The surface this minibinder covered on Marinococcus kinase-associated protein B was a patch of strands, neighbouring loops and a short helical stretch, dotted with charged side chains. The 64-residue binder lay against it with its first and third helices.

Target sequence: MEQYRFPYKSGVYVGIPVKENPEQWLMEVQIVLEHPRQGDLHQPKKTNVPIFHERRALAEKEKIWVQKKAVKPLETVPDMTYKESLRQAFDAYEQELESKEDEFSQKSLKTLHAVKADYERQKLL

Starting binder: QSLFEQQDEVFDYLDKNGKSPAGYEYALKQARRLAKKLSPEEGEDFLDQFFTFWEMILKEAEEQ

The predicted pose of the binder on its target:
């Protein structure tokens, strides 16, 4: 049971591979290490984009395809439940955005508050 | 060389060279060329994963 760190749409997670194809692993999410950034992945830190995406962290046991080279072995895995990891990752990202006064951070924070409401409705926070 | 192998090579190059501006720019140029050879959906997913992997590489470098 070897656990891996992997990125997905600017979030970072710990999980296990459950299936593969030639270039990708199907990764099953166990915990959240970093909450995904809001906005456009292709235009990082830009406020004035056609669509400023709202992004939630992947759910516990959600499965997504990730390029094999991006999946890295993890020597030390935090001893946390999914819910605890989501709280920690969310709070760290929210605090980061609150500490900044630039337009991108302010728009990201406003967007993140809608995401927070969703987590609260699901009792994940 | 298959499209699968080309995707792997772009990610391998980014992993090894993506911390420098020149390495990143070259990798991004190759990633965009390859994405055009894929279906629109596959190309968008490939580029999403490229940018996300690059951000993880940079963050890991800061932690060391």
């Amino acid at each position: 049971m070897e656990q891996y760190r992997f990125p997905y749409k600017s979030g970072v997670y710990v999980g296990i591979p459950v299936k593969e194809n030639p270039e990708q692993w199907l990764m099953e999410v166990q915990i959240v290490l970093e909450h995904p950034r809001q906005g456009d992945l292709h235009q990082p830190k830009k406020t004035n984009v056609p669509i400023f995406h709202e992004r939630r962290a992947l759910a516990e046991k959600e499965k997504i395809w990730v390029q094999k080279k991006a999946v890295k072995p993890l020597e030390t895995v935090p001893d946390m439940t999914y819910k605890e990891s989501l709280r920690q990752a969310f709070d760290a990202y929210e605090q980061e955005l609150e500490s900044k006064e630039d337009e991108f951070s302010q728009k990201s924070l406003k967007t993140l508050h809608a995401v927070k409401a969703d987590y609260e409705r699901q009792k994940l926070l | 060389q298959s499209l699968f192998e080309q995707q792997d090579e772009v990610f391998d190059y980014l992993d090894k060279n993506g911390k420098s501006p020149a390495g990143y720019e070259y990798a991004l140029k190759q990633a965009r060329r390859l994405a055009k050879k894929l279906s629109p959906e596959e190309g968008e997913d490939f580029l999403d994963q490229f940018f996300t992997f690059w951000e993880m590489i940079l963050k890991e470098a800061e932690e060391q």

All structures and binding changes here were computed, and none was checked by measurement. Substitutions were always in the binder, and "the parent" means the best design up to that point.

## Design 1: Q7L+D8Q

In helix 1, Gln7 hydrogen-bonded to target Gln67, and Asp8 rested against target Lys69. The prediction was that Q7L+D8Q would leave binding about the same. Leu7 gave up the hydrogen bond and only grazed target Glu23, while Gln8 kept the lysine contact and bonded to the backbone of target Pro22. Loss and gain may have cancelled, and the parent was kept.

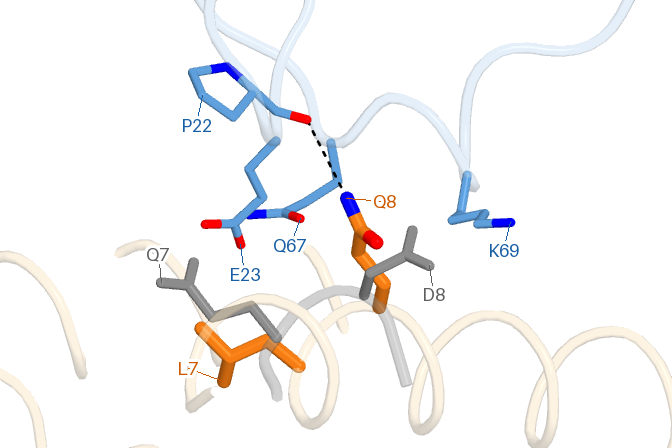
Q7L+D8Q near target Pro22, Glu23, Gln67 and Lys69, with old side chains gray, new ones orange and target residues blue. Throughout, dashed lines are the polar contacts of just the one model drawn; the description keeps to bonds found in a majority of the models.

## Design 2: F11L+T52V

Phe11 lay against target Gln67, Lys69 and Ala70. Thr52, in helix 3, covered target Pro7 through Ser10 and hydrogen-bonded to the backbone there. Given F11L+T52V, the binder was expected to bind worse, and no reliable pose emerged. Valine lacks threonine's hydroxyl and leucine offers less surface than phenylalanine, so either could have been responsible.

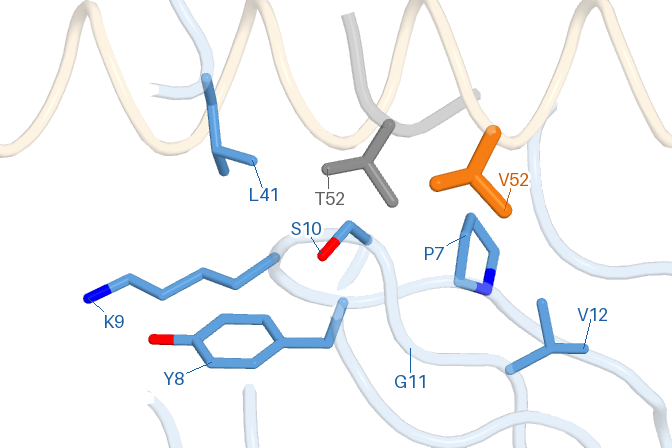
T52V beside target Pro7 through Val12 and Leu41.

## Design 3: F53Y

Phe53 in helix 3 touched target Lys69, Ala70 and Lys72. Compared with the parent, F53Y showed essentially no change in predicted affinity and was not kept. Tyr53 added hydrogen bonds to target Lys72 and the Lys69 backbone, but binder Phe11 and Lys59 lost some packing, possibly offsetting them.

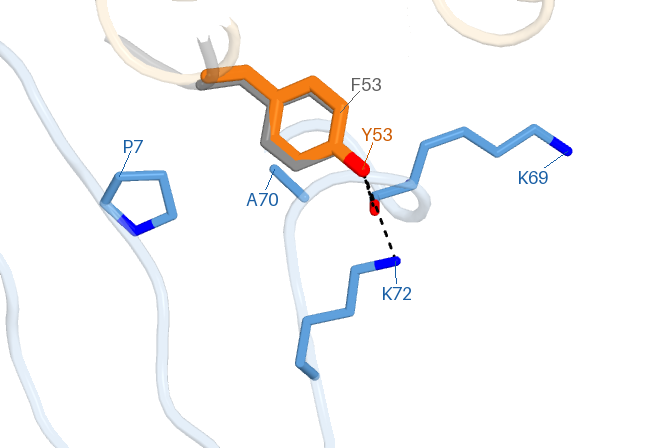
F53Y with target Pro7, Lys69, Ala70 and Lys72.

## Design 4: F4V+M56Y

Phe4, early in helix 1, sat against target Pro22 and Glu23, while Met56 in helix 3 lay over target Arg5, Phe6 and Pro7. With F4V+M56Y, modelled affinity fell below the parent's. The binder could not be placed with confidence. Valine may have been too small, or tyrosine too rigid to replace a flexible methionine.

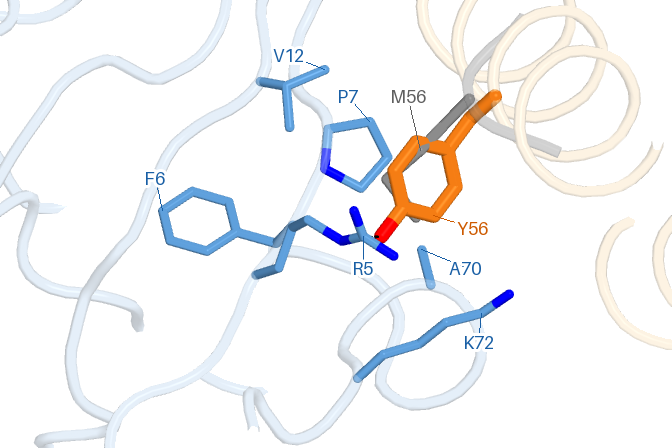
M56Y among target Arg5, Phe6, Pro7, Val12 and Lys72.

## Design 5: F4R+T52I

F4R+T52I replaced the ring beside target Pro22 and Glu23, along with the threonine bonded to the backbone of target Lys9 and Ser10. In predicted binding, this was a step backward. There was no dependable pose to inspect, but losing either the aromatic packing or the hydroxyl was a plausible cause.

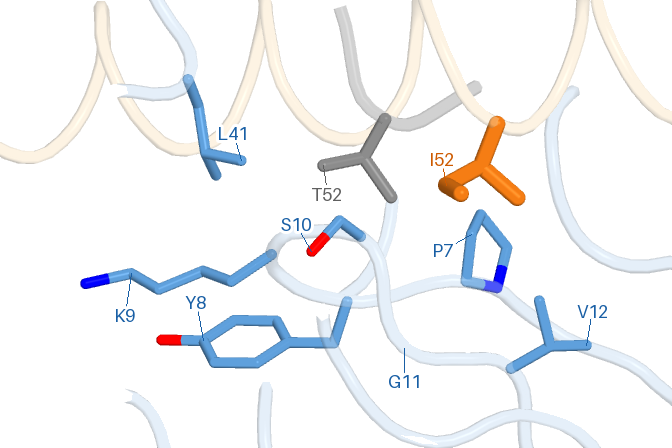
T52I beside target Pro7 through Val12 and Leu41.

## Design 6: Q49I+T52F

Gln49 in helix 3 touched target Val66 and Gln67 and hydrogen-bonded to the backbone of target Trp65 and Gln67. One turn along, Thr52 held the target's Lys9 and Ser10 backbone. By the calculation, Q49I+T52F would weaken binding. The pose was uncertain. Neither new side chain could hydrogen-bond to backbone, and phenylalanine may also have crowded the loop.

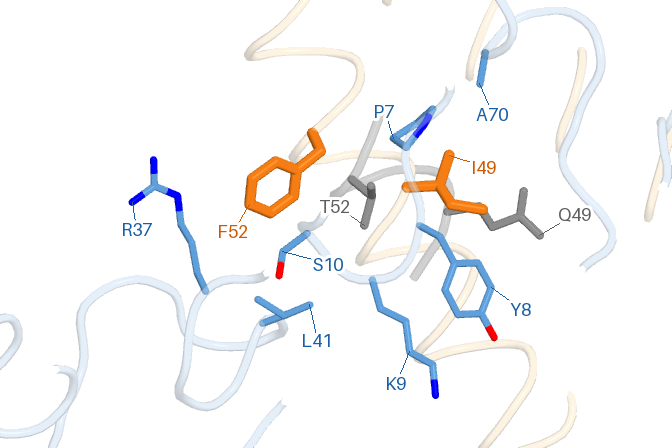
Q49I+T52F with target Pro7 through Ser10, Arg37, Leu41 and Ala70.

## Design 7: K59R

Lys59, late in helix 3, formed a salt bridge with target Glu34. With K59R, the binder was predicted to bind better. Arg59 kept the bridge and reached the backbone of target Ser10. Its broader hydrogen-bonding group probably outweighed both the nearby positive charge of target Arg37 and a lost contact between binder Phe53 and target Lys69. This design became the parent.

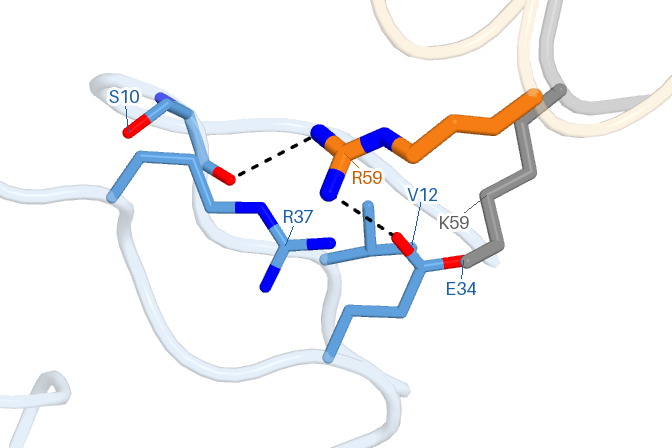
K59R with target Ser10, Val12, Glu34 and Arg37.

## Design 8: D12E+E55R

In this parent, Asp12 in helix 1 only brushed target Lys69, and Glu55 in helix 3 hardly reached target Ser10, Arg37 and Pro44. Against the parent, D12E+E55R showed a large gain in computed affinity.

Glu12 packed against target Lys69 and formed a salt bridge with it. Arg55 bonded to the target's Ser10 backbone and paired with its Glu34, despite lying against its Arg37. Other contacts shifted too, with binder Asp8 replacing Gln7 as the hydrogen-bond partner of target Gln67. Longer reach and better charge pairing were likely reasons, though neither substitution was tested alone. Both were carried forward.

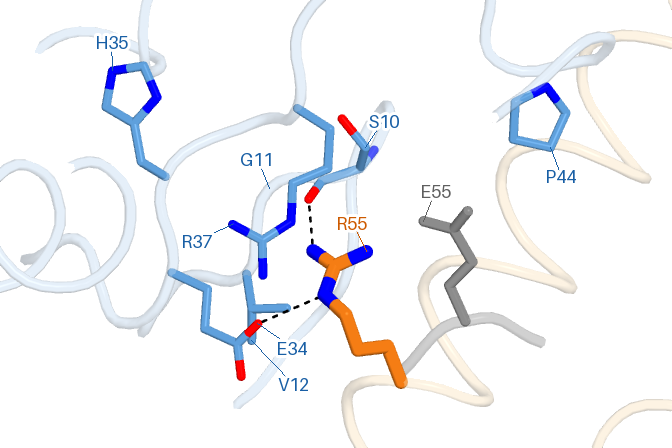
E55R with target Ser10, Glu34, Arg37 and Pro44.

## Design 9: F4Y

Phe4 now rested on target Glu23 and Gln67. For F4Y, predicted affinity dropped far below the parent's. Tyr4 retained only the Glu23 contact, and binder Phe11 and Glu12 lost packing against target Ala70 and Lys69, respectively. Accommodating the hydroxyl may have unsettled helix 1.

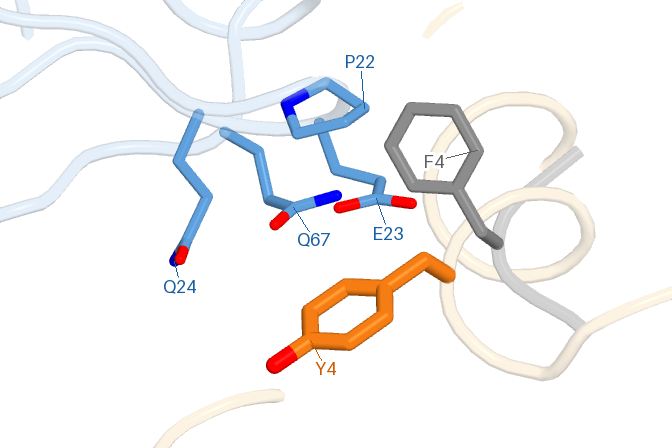
F4Y with target Pro22, Glu23, Gln24 and Gln67.

## Design 10: E63D

Glu63, near the end of helix 3, made a salt bridge with target Arg5. E63D was a setback for modelled binding. Asp63 held no stable contact with the target, presumably because the same charge on a shorter side chain fell out of reach.

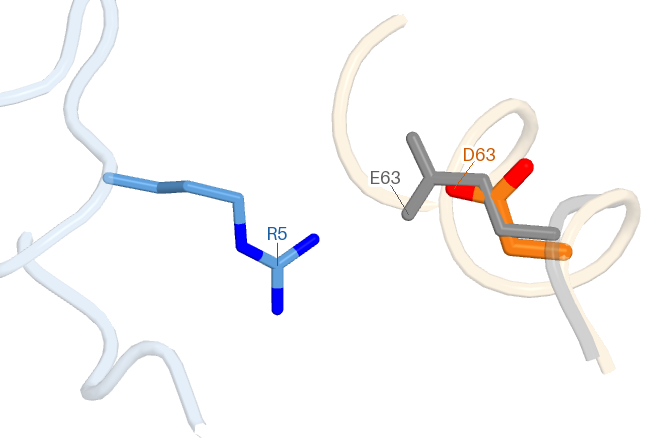
E63D with target Arg5.

## Design 11: D48G

Asp48 in helix 3 sat against target Leu41 and His42 and hydrogen-bonded to the histidine. The prediction had D48G making binding weaker. Gly48 merely skimmed target Lys9 and Leu41, and binder Thr52 switched its backbone partner from target Ser10 to Lys9. The missing side chain probably mattered, and glycine may also have loosened the helix.

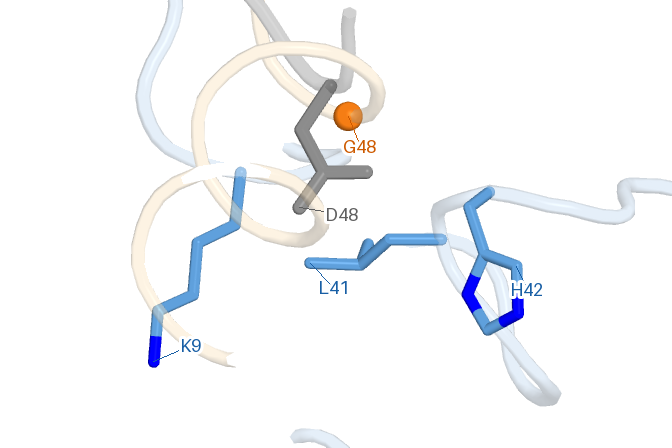
D48G with target Lys9, Leu41 and His42.

## Design 12: E12Q

Glu12 lay along target Lys69 and paired with its charge. Given E12Q, the binder was expected to bind far worse, and it had no trustworthy pose. Glutamine is about the same size but neutral, which suggested that the negative charge mattered here.

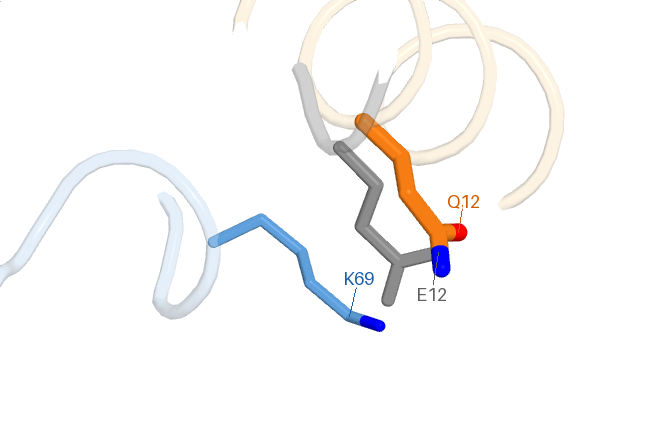
E12Q with target Lys69.

## Design 13: D8N

Asp8 hydrogen-bonded to target Gln67 and touched target Lys69. Relative to the parent, D8N showed a large gain in predicted affinity. Asn8 kept those contacts and added hydrogen bonds to the target's Glu23 side chain and the backbone of its Glu23, Lys68 and Lys69. Binder Phe4 also picked up target Gln24. An amide can donate as well as accept hydrogen bonds, which likely suited this site better than a carboxylate near a glutamate. This design became the parent.

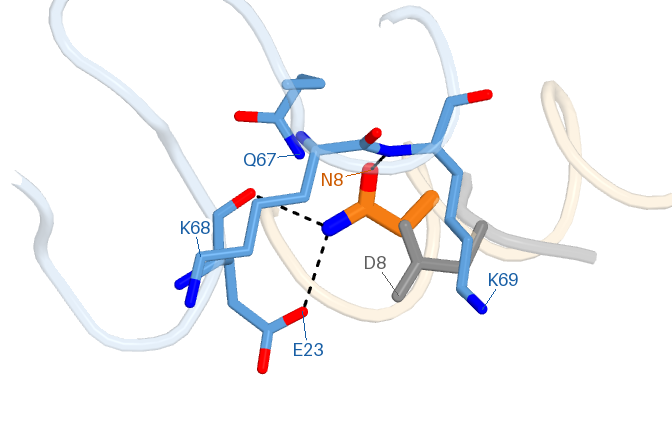
D8N with target Glu23, Gln67, Lys68 and Lys69.

## Design 14: D48M

Asp48 still touched target Leu41 and hydrogen-bonded to target His42. With D48M, computed affinity roughly matched the parent's. Met48 spread over the target's Lys9, Ser10, Leu41 and Arg55, while both it and binder Leu47 lost touch with the histidine. New packing, which glycine could not supply, apparently compensated. The parent was retained.

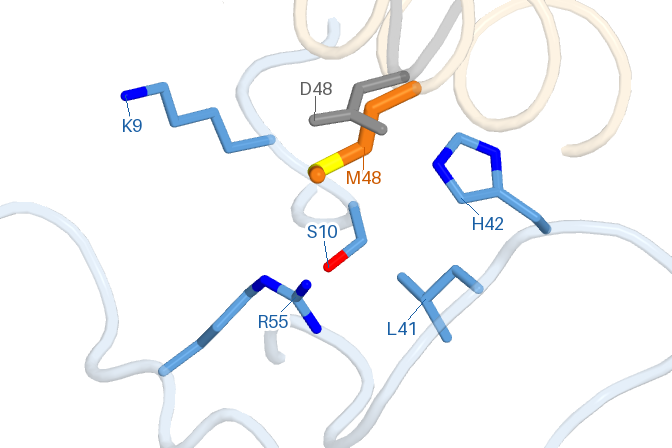
D48M with the target's Lys9, Ser10, Leu41, His42 and Arg55.

## Design 15: L47D

Leu47 in helix 3 leaned on target His42. For predicted binding, L47D was a large step backward, with no convincing pose. A short, charged side chain may have removed useful nonpolar packing or destabilized the helix.

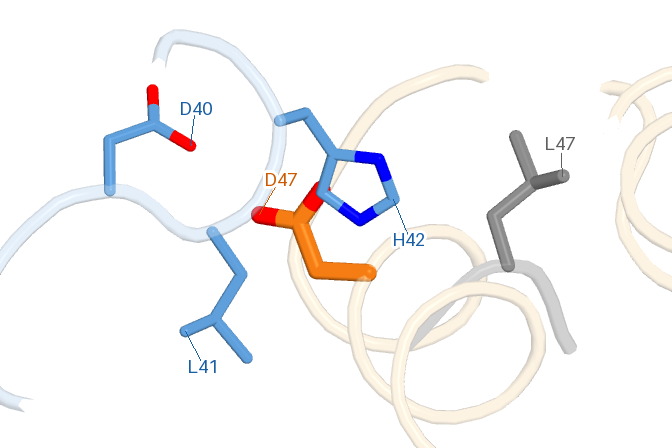
L47D, laid onto the parent's pose, with target Asp40, Leu41 and His42.

## Design 16: E12D+M56Y

Glu12 rested against target Lys69, and Met56 fitted among target Arg5, Phe6, Val12 and Lys72. On this prediction, E12D+M56Y would make binding much weaker. The pose could not be established. Shorter reach at position 12 or a bulky ring at 56 could have explained the loss, but M56Y was never tested alone.

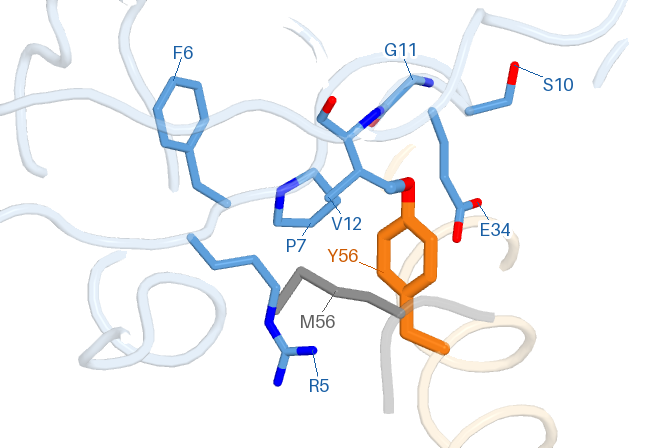
M56Y with target Arg5, Phe6, Pro7, Val12 and Glu34.

## What the predictions favored

The best overall was design 13, which carried D8N+D12E+E55R+K59R and was predicted to bind far better than the starting binder.

Final sequence: QSLFEQQNEVFEYLDKNGKSPAGYEYALKQARRLAKKLSPEEGEDFLDQFFTFWRMILREAEEQ

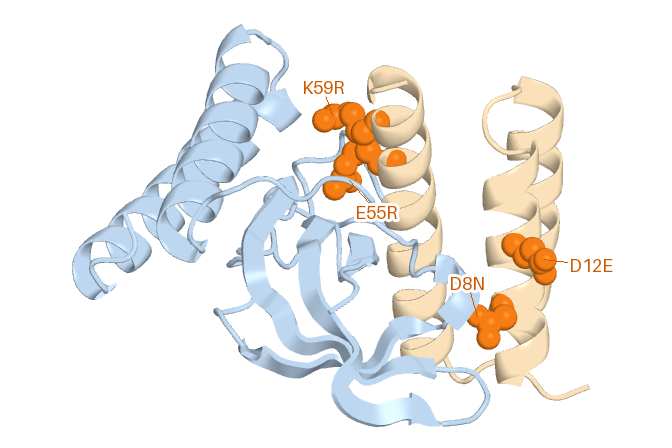
The final complex, with the target pale blue, the binder pale orange and side chains that differ from the start as orange spheres.

On helix 1, the predictions favored phenylalanine at 4, asparagine at 8 to bond with the target around Glu23 and Gln67, and glutamate at 12 facing target Lys69. On helix 3, they favored arginines at 55 and 59 beside target Glu34, leucine at 47 against target His42, and an acid at 63 long enough to reach target Arg5. Position 48 accepted aspartate or methionine, and 53 phenylalanine or tyrosine. Binder Phe11, Gln49, Thr52 and Met56 looked worth keeping, although that evidence came only from paired substitutions.

The changes to avoid, on these predictions, were adding a hydroxyl at 4, neutralizing 12, putting aspartate at 47 or glycine at 48, and shortening 63. Less certainly, they also argued against a nonpolar side chain at 52 and tyrosine at 56.